Antibody Fv mutants against an Arthrobacter Hpt domain-containing protein

Target, the Hpt domain-containing protein from Arthrobacter: MIDYAIESLPLYSPGTLKDLERELENPEACNAFVQISIGMWDQRFYRLSRAAEDRDERLLMDVILSIESSSRMLGLLQLAALAGVLKTRLKHQDLDGVVGLLPSLEQCGTRSMRELQAAYPA

Starting Fv, with heavy (HC) and light (LC) chains each numbered sequentially: VH: EVQLVQSGAEVKKPGASVKVSCKASGYTFTKFNMHWVRQAPGQGLEWIGYIEPLLGDTTYRRKFQGRVTMTADTSTSTVYMELSSLRSEDTAVYYCARGMLGLGLDGVFDYWGQGTLVTVSS VL: DVQVTQSPSSLSASVGDRVTITCRSSQSLLNSNGNNQLSWYLHKPGKAPQLLIYEASTRASGVPDRFSGSGSGTDFTLTISSLQPEDFATYYCQQNRNGPFTFGQGTKVEIK

Predicted starting complex, target first:
């Protein structure tokens, strides 16, 4: 069950990417980063799900940290916060709690990438 | 024009290892995941796994876990697949294949290498 | 693992024939975005596989109009409306809804 506070966060906040575009001074590079992130979502979730099924905690943490970090860079506030919850549960040895949130994480990620893709077309 | 060019045929004895290369050109190498698929004589196609070239993250089909290693060299736009502890049933044509961009499309293979025959015989 | 099973395993046909190949999945391939994650490939000996159709019905770039895909959920069809000499090959369906990605066993289309 997703925390009520997380659900109140926006799926996508465009200010972060506008700042990144300005810093890079190359909108093509920013677009490439965004498109890579969208295209990788399904495979990142597959890696996460596979690591959870195998109870591979090291890989699971690596993938969770990657999702949290990239989501924060992209302005995907809800996805970043939910990845943070999974991180905390794994740090406290609550693997079952992590597994229980995987459907919510998949849904949140898919919604977030759909919004990002609509706002930032290829 | 997108091209994936693989290394040449290999003949190996049981217990040895083989390393197949796949050099990409005509697109932004780090933007797309690279998958490996094989076909044993008289058999269908079998997915092995993939690599995300930018960070080197990999995911392998469970049957190959522990025997396969995929790496990428971004300076040469080349991915490698190494298969160890070879058996006669590993005799196959090995293909690299590029996943498409877009949500849900990374497991759709739009460009393929020409294939590398690996023969494992006593 | 999600299994995809093709029918028939082989068929004989003449140039100009309409050819239909079916693919059945052990689980629904419809994702939460409303897309069926099912692709079709053409494979000739000594050549790389070639993507024909993805998302059940979308033709890949450069694929002729005679190839079409249909179906949803667990049942899918590839249709070749008028078989050409270059279409004699083995055809594979492939799912990417759930890892590991899996291919059908193939359908060999042979000249009659």
């Amino acid at each position: 069950m997703i925390d009520y506070a997380i659900e109140s966060l926006p799926l996508y906040s465009p200010g972060t990417l506008k700042d990144l575009e300005r810093e890079l001074e190359n909108p093509e590079a920013c677009n490439a980063f965004v498109q890579i992130s969208i295209g990788m979502w399904d495979q990142r979730f597959y890696r996460l799900s596979r690591a959870a099924e195998d109870r591979d905690e090291r890989l699971l943490m690596d993938v969770i940290l990657s999702i949290e970090s990239s989501s924060r860079m992209l302005g995907l506030l809800q996805l970043a916060a939910l990845a943070g919850v999974l991180k905390t549960r794994l740090k406290h040895q609550d693997l079952d709690g992590v597994v229980g949130l995987l459907p919510s994480l998949e849904q949140c990620g898919t919604r977030s990438m759909r919004e990002l893709q609509a706002a930032y077309p290829a | 024009e997108v091209q994936l060019v693989q290394s040449g045929a290999e003949v190996k004895k049981p217990g040895a290892s083989v390393k197949v290369s796949c050099k990409a050109s005509g697109y932004t190498f780090t933007k797309f995941n690279m998958h490996w698929v094989r076909q044993a004589p008289g058999q269908g196609l079998e997915w092995i796994g993939y690599i995300e070239p930018l960070l080197g993250d990999t995911t392998y089909r469970r049957k190959f876990q522990g025997r396969v290693t995929m790496t990428a060299d971004t300076s040469t736009s080349t991915v490698y697949m190494e298969l160890s502890s070879l058996r006669s049933e590993d005799t196959a044509v090995y293909y690299c294949a590029r996943g498409m961009l877009g949500l849900g499309l990374d497991g759709v293979f739009d460009y393929w290498g020409q294939g590398t025959l690996v023969t494992v015989s006593s | 693992d999600v299994q995809v099973t093709q029918s028939p395993s082989s068929l004989s046909a003449s140039v100009g024939d309409r050819v239909t190949i079916t693919c059945r999945s052990s689980q629904s391939l419809l994702n939460s975005n409303g897309n069926n994650q099912l692709s079709w490939y053409l494979h000739k000996p000594g050549k790389a596989p070639q993507l024909l159709i993805y998302e059940a019905s979308t033709r890949a770039s450069g694929v002729p109009d005679r190839f079409s895909g249909s179906g949803s959920g667990t049942d899918f069809t590839l249709t070749i409306s008028s078989l050409q000499p270059e279409d004699f090959a083995t055809y594979y369906c492939q799912q990417n809804r759930n890892g590991p990605f899996t291919f059908g066993q193939g359908t060999k289309v042979e000249i009659k």

All structures and outcomes here come from comparing computed predictions, and none is measured.

1. HC N33F replaces a small polar residue in CDR-H1, whose contacts are unknown because the starting Fv cannot be placed reliably on the target. The mutant ranks better and becomes the baseline. HC Phe33 lies against target Ile36, Gly39 and Met40, a nonpolar helical patch that probably suits a phenyl ring more than an amide.

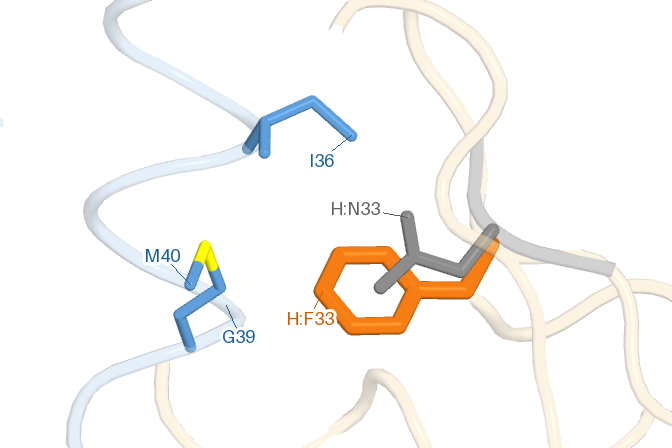
HC N33F, with the old binder laid onto the new pose, the old side chain gray, the new one orange, and target Ile36, Gly39 and Met40 blue. The close-ups each come from a single predicted structure, whose polar contacts are dashed; a bond that most other predictions lack is treated as absent in the text.

2. LC N33D puts a negative charge in CDR-L1, where the asparagine touches target Thr110 and hydrogen-bonds to target Arg114. The ranking is essentially unchanged, and the baseline stays. The aspartate forms a salt bridge with Arg114, but the Thr110 contact goes and LC Ser32 leaves target Glu106, so gains and losses may cancel.

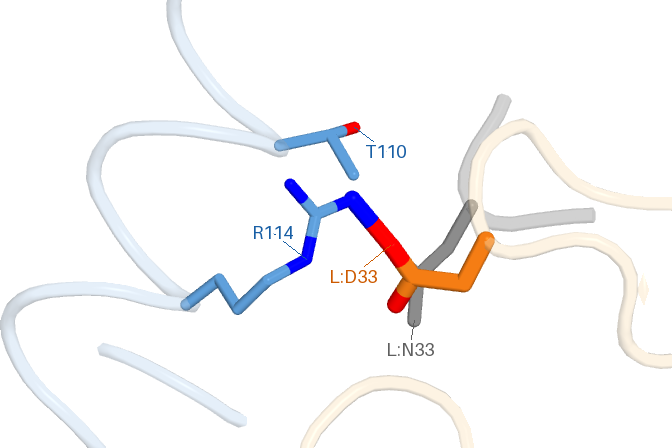
LC N33D beside target Thr110 and Arg114.

3. HC F33Y adds a hydroxyl to the ring that covers target Ile36, Gly39 and Met40. This mutant comes out behind in the prediction and is dropped. It has no reliable pose, but a plausible cost is burying a polar group against a nonpolar patch.

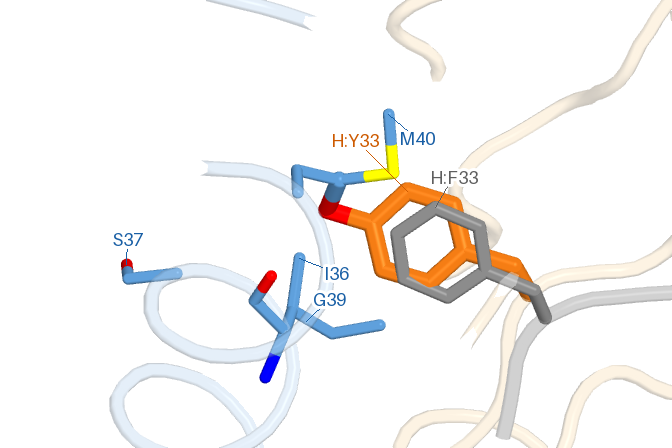
HC F33Y with target Ile36, Ser37, Gly39 and Met40.

4. HC D106A/LC N98Y changes a CDR-H3 aspartate resting on target Gly39 and a CDR-L3 asparagine resting on target Tyr46. The pair ranks far better, and both mutations enter the baseline. Each new residue keeps its predecessor's partner, and LC Asn96 gains a backbone hydrogen bond to target Gln43. HC Leu54 and Leu103 lose target Ile36 and Ile38, respectively, and LC Arg97 loses its salt bridge to target Glu106. Removing a charge beside Gly39 may help, as may setting a ring against Tyr46, but the two effects cannot be separated.

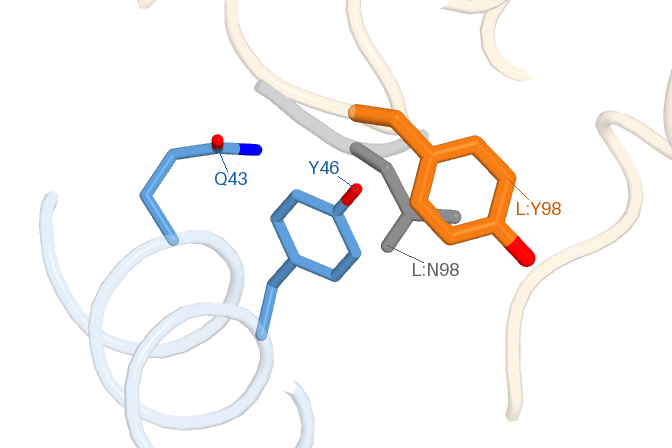
LC N98Y near target Gln43 and Tyr46.

5. LC G99L adds a side chain to a CDR-L3 glycine that makes a backbone hydrogen bond to target Gln43. The mutant ranks far worse, so glycine stays. No dependable complex is predicted, possibly because leucine crowds this close approach or disfavors the loop's shape.

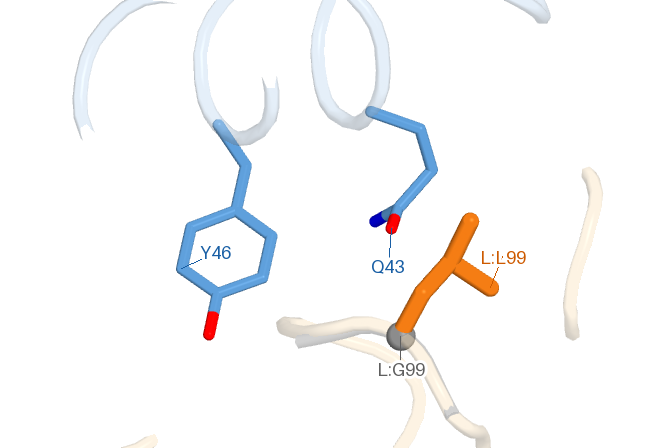
LC G99L laid onto the baseline pose, with target Gln43 and Tyr46.

6. HC G102Y places a large ring in CDR-H3, where the glycine only grazes target Ile38, Gly39 and Gln117. It comes out far behind and is not kept. The Fv can no longer be positioned with confidence. Light contact need not mean free space, and the loop may depend on glycine's small size or flexibility.

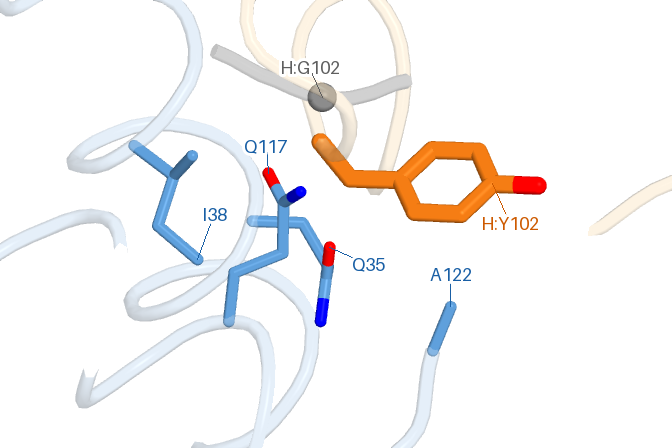
HC G102Y laid onto the baseline pose, with target Gln35, Ile38, Gln117 and Ala122.

7. LC Y98F removes the hydroxyl from the ring lying against target Tyr46. The prediction puts it about level with the baseline, which retains tyrosine. Phenylalanine makes the same contact, suggesting that the hydroxyl contributes little.

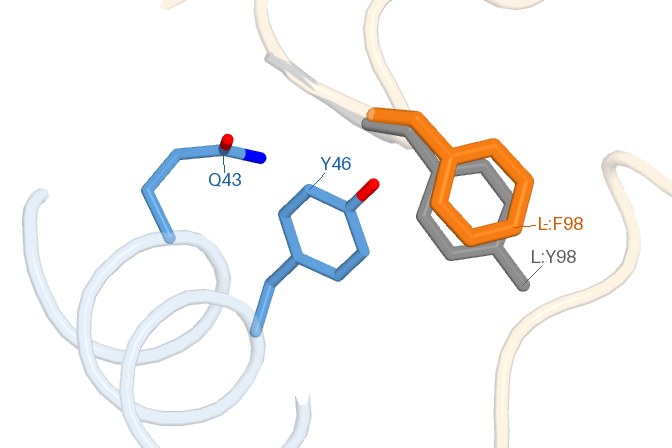
LC Y98F beside target Gln43 and Tyr46.

8. LC G99I puts a β-branched residue in place of the glycine whose backbone bonds to target Gln43. The result ranks far worse and is set aside. Isoleucine touches Gln43, but the backbone hydrogen bonds to it from LC positions 96, 97 and 99 disappear, as does the packing of HC Lys31 against target Asn31. HC Tyr50, Leu54 and Leu101 gain contacts with target Gln43, Ile36 and Ala122, respectively, which apparently cannot make up for those bonds.

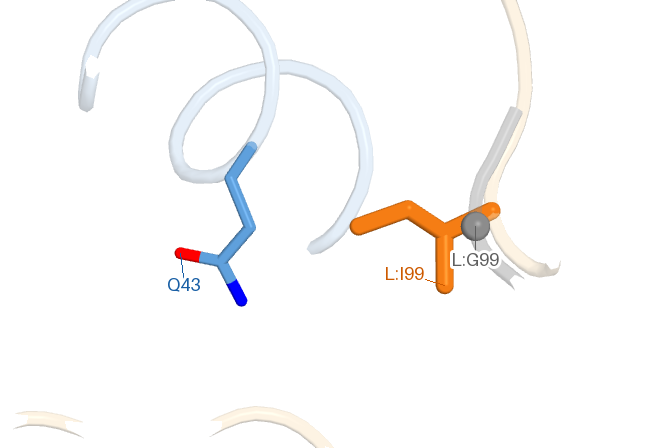
LC G99I with target Gln43.

9. HC K31L/L54A alters two residues. The CDR-H1 lysine hydrogen-bonds to target Asn31 and lies against it and Ala32, while the CDR-H2 leucine touches target Ala32 and Phe33. Together the mutations come out far behind, and neither is carried forward. With no trustworthy pose, the cause could be loss of the lysine's polar contact, the leucine's bulk, or both.

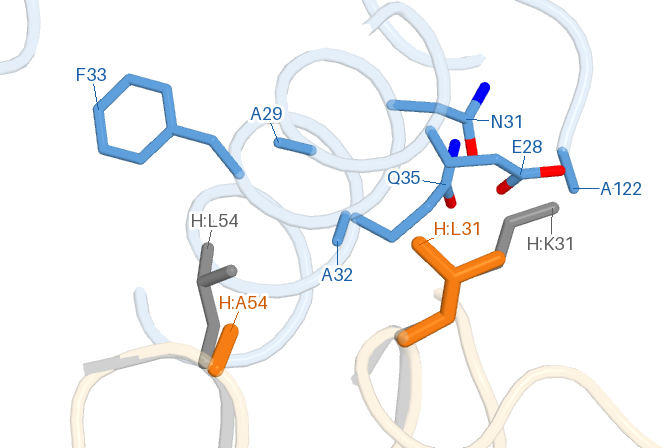
HC K31L/L54A laid onto the baseline pose, with target Glu28, Ala29, Asn31, Ala32, Phe33, Gln35 and Ala122.

10. HC G104F enlarges a CDR-H3 glycine that just brushes target Asp42. The mutant ranks about the same, leaving the baseline as it is. The ring reaches target Asp42 and Thr110, while LC Asn33 loses Thr110 and LC Asn96 loses its backbone bond to target Gln43. Bulk seems to fit here, but only by trading contacts.

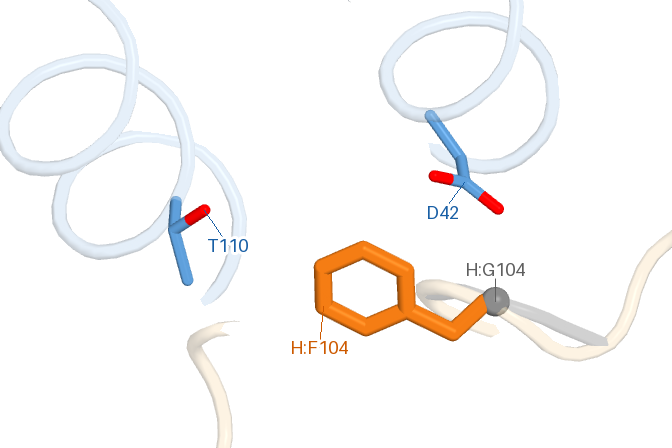
HC G104F near target Asp42 and Thr110.

11. HC F33V/LC S32M shrinks the side chain covering target Ile36, Gly39 and Met40, and replaces a CDR-L1 serine that touches target Glu106 and hydrogen-bonds to target Thr110. The pair comes out roughly even and is not adopted. Valine keeps only Met40, while methionine spans target Glu106, Gln107 and Thr110 without the hydrogen bond. HC Thr28 and Tyr50 pick up target Glu28 and Met40, whereas HC Lys31 and LC Asn33 lose packing against target Asn31 and Thr110, respectively. The added contacts may offset the smaller valine, although neither mutation is tested alone.

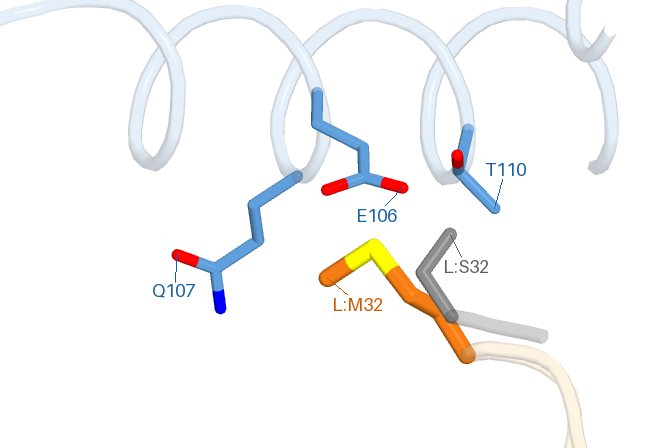
LC S32M with target Glu106, Gln107 and Thr110.

12. LC G99K introduces a long, charged side chain at the glycine bonded to target Gln43. It ranks far worse, and the baseline stands. The model finds no convincing placement. Since leucine and isoleucine fare similarly, size or backbone geometry is a likelier cause than charge.

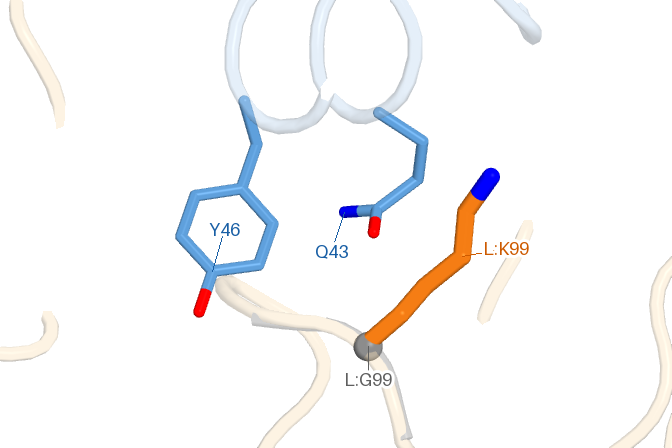
LC G99K laid onto the baseline pose, with target Gln43 and Tyr46.

13. HC L54Y substitutes an aromatic residue for the leucine touching target Ala32 and Phe33. The prediction places this mutant far behind, so leucine remains. Tyrosine keeps only target Phe33 and may be the wrong shape for the site, though that modest contact change does not explain so large a drop.

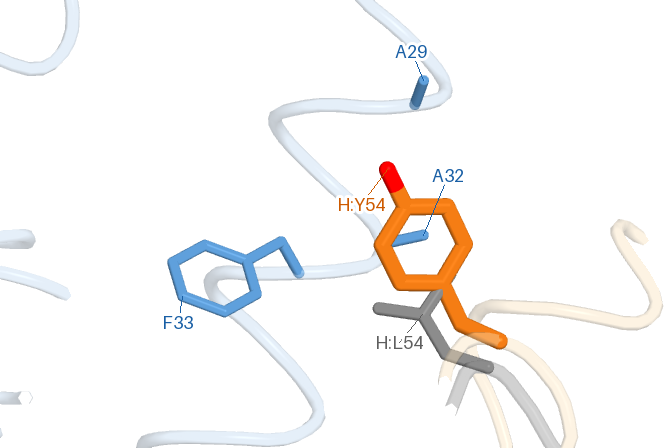
HC L54Y beside target Ala29, Ala32 and Phe33.

14. HC E52V replaces a CDR-H2 glutamate lying against target Ile36. The mutant comes out ahead and becomes the baseline. Valine keeps that contact, HC Leu54 regains Ile36, and HC Leu103 reaches target Thr110. Exchanging a carboxylate for a compact nonpolar group probably suits the hydrophobic surface around Ile36.

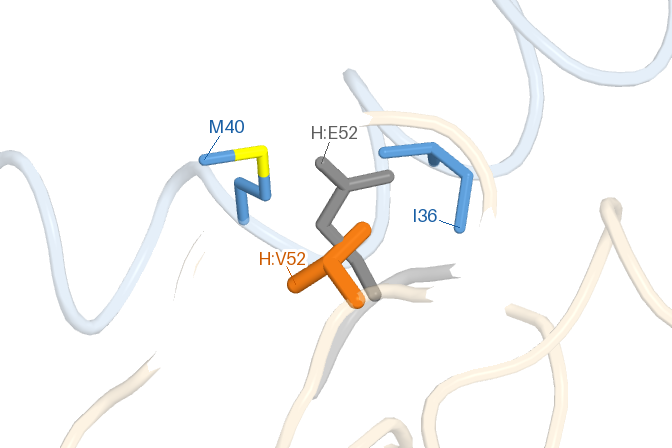
HC E52V with target Ile36 and Met40.

The best design overall carries HC N33F/E52V/D106A and LC N98Y, ranks far better than the start, and has a confidently predicted interface.

Final Fv: VH: EVQLVQSGAEVKKPGASVKVSCKASGYTFTKFFMHWVRQAPGQGLEWIGYIVPLLGDTTYRRKFQGRVTMTADTSTSTVYMELSSLRSEDTAVYYCARGMLGLGLAGVFDYWGQGTLVTVSS VL: DVQVTQSPSSLSASVGDRVTITCRSSQSLLNSNGNNQLSWYLHKPGKAPQLLIYEASTRASGVPDRFSGSGSGTDFTLTISSLQPEDFATYYCQQNRYGPFTFGQGTKVEIK

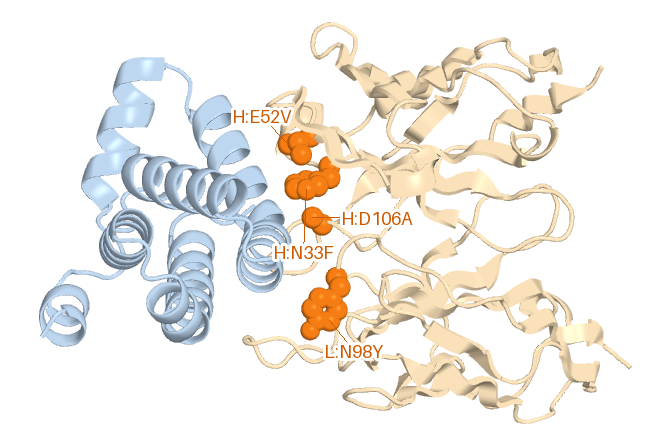
The final complex, with the target pale blue, the binder pale orange, and side chains that differ from the start as orange spheres.

The predictions favor nonpolar cover for the target helix from Ala32 to Met40, supplied by HC Phe33, Val52, Leu54, Leu55 and the small Ala106. They also favor glycine at LC 99, with backbone hydrogen bonds from LC 96, 97 and 99 to target Gln43. Tyrosine and phenylalanine at LC 98 serve about equally against target Tyr46, and HC Leu103 adds packing against target Trp41, Thr110 and Met113. Polar side chains complete the modelled interface, with HC Lys31 and LC Ser32, Asn33 and Gln37 hydrogen-bonding to target Asn31, Thr110, Arg114 and Asp42, respectively. The predictions disfavor polar groups at HC 33, glutamate at HC 52, tyrosine at HC 54 or 102, the HC K31L/L54A pair, and bulky replacements for LC Gly99.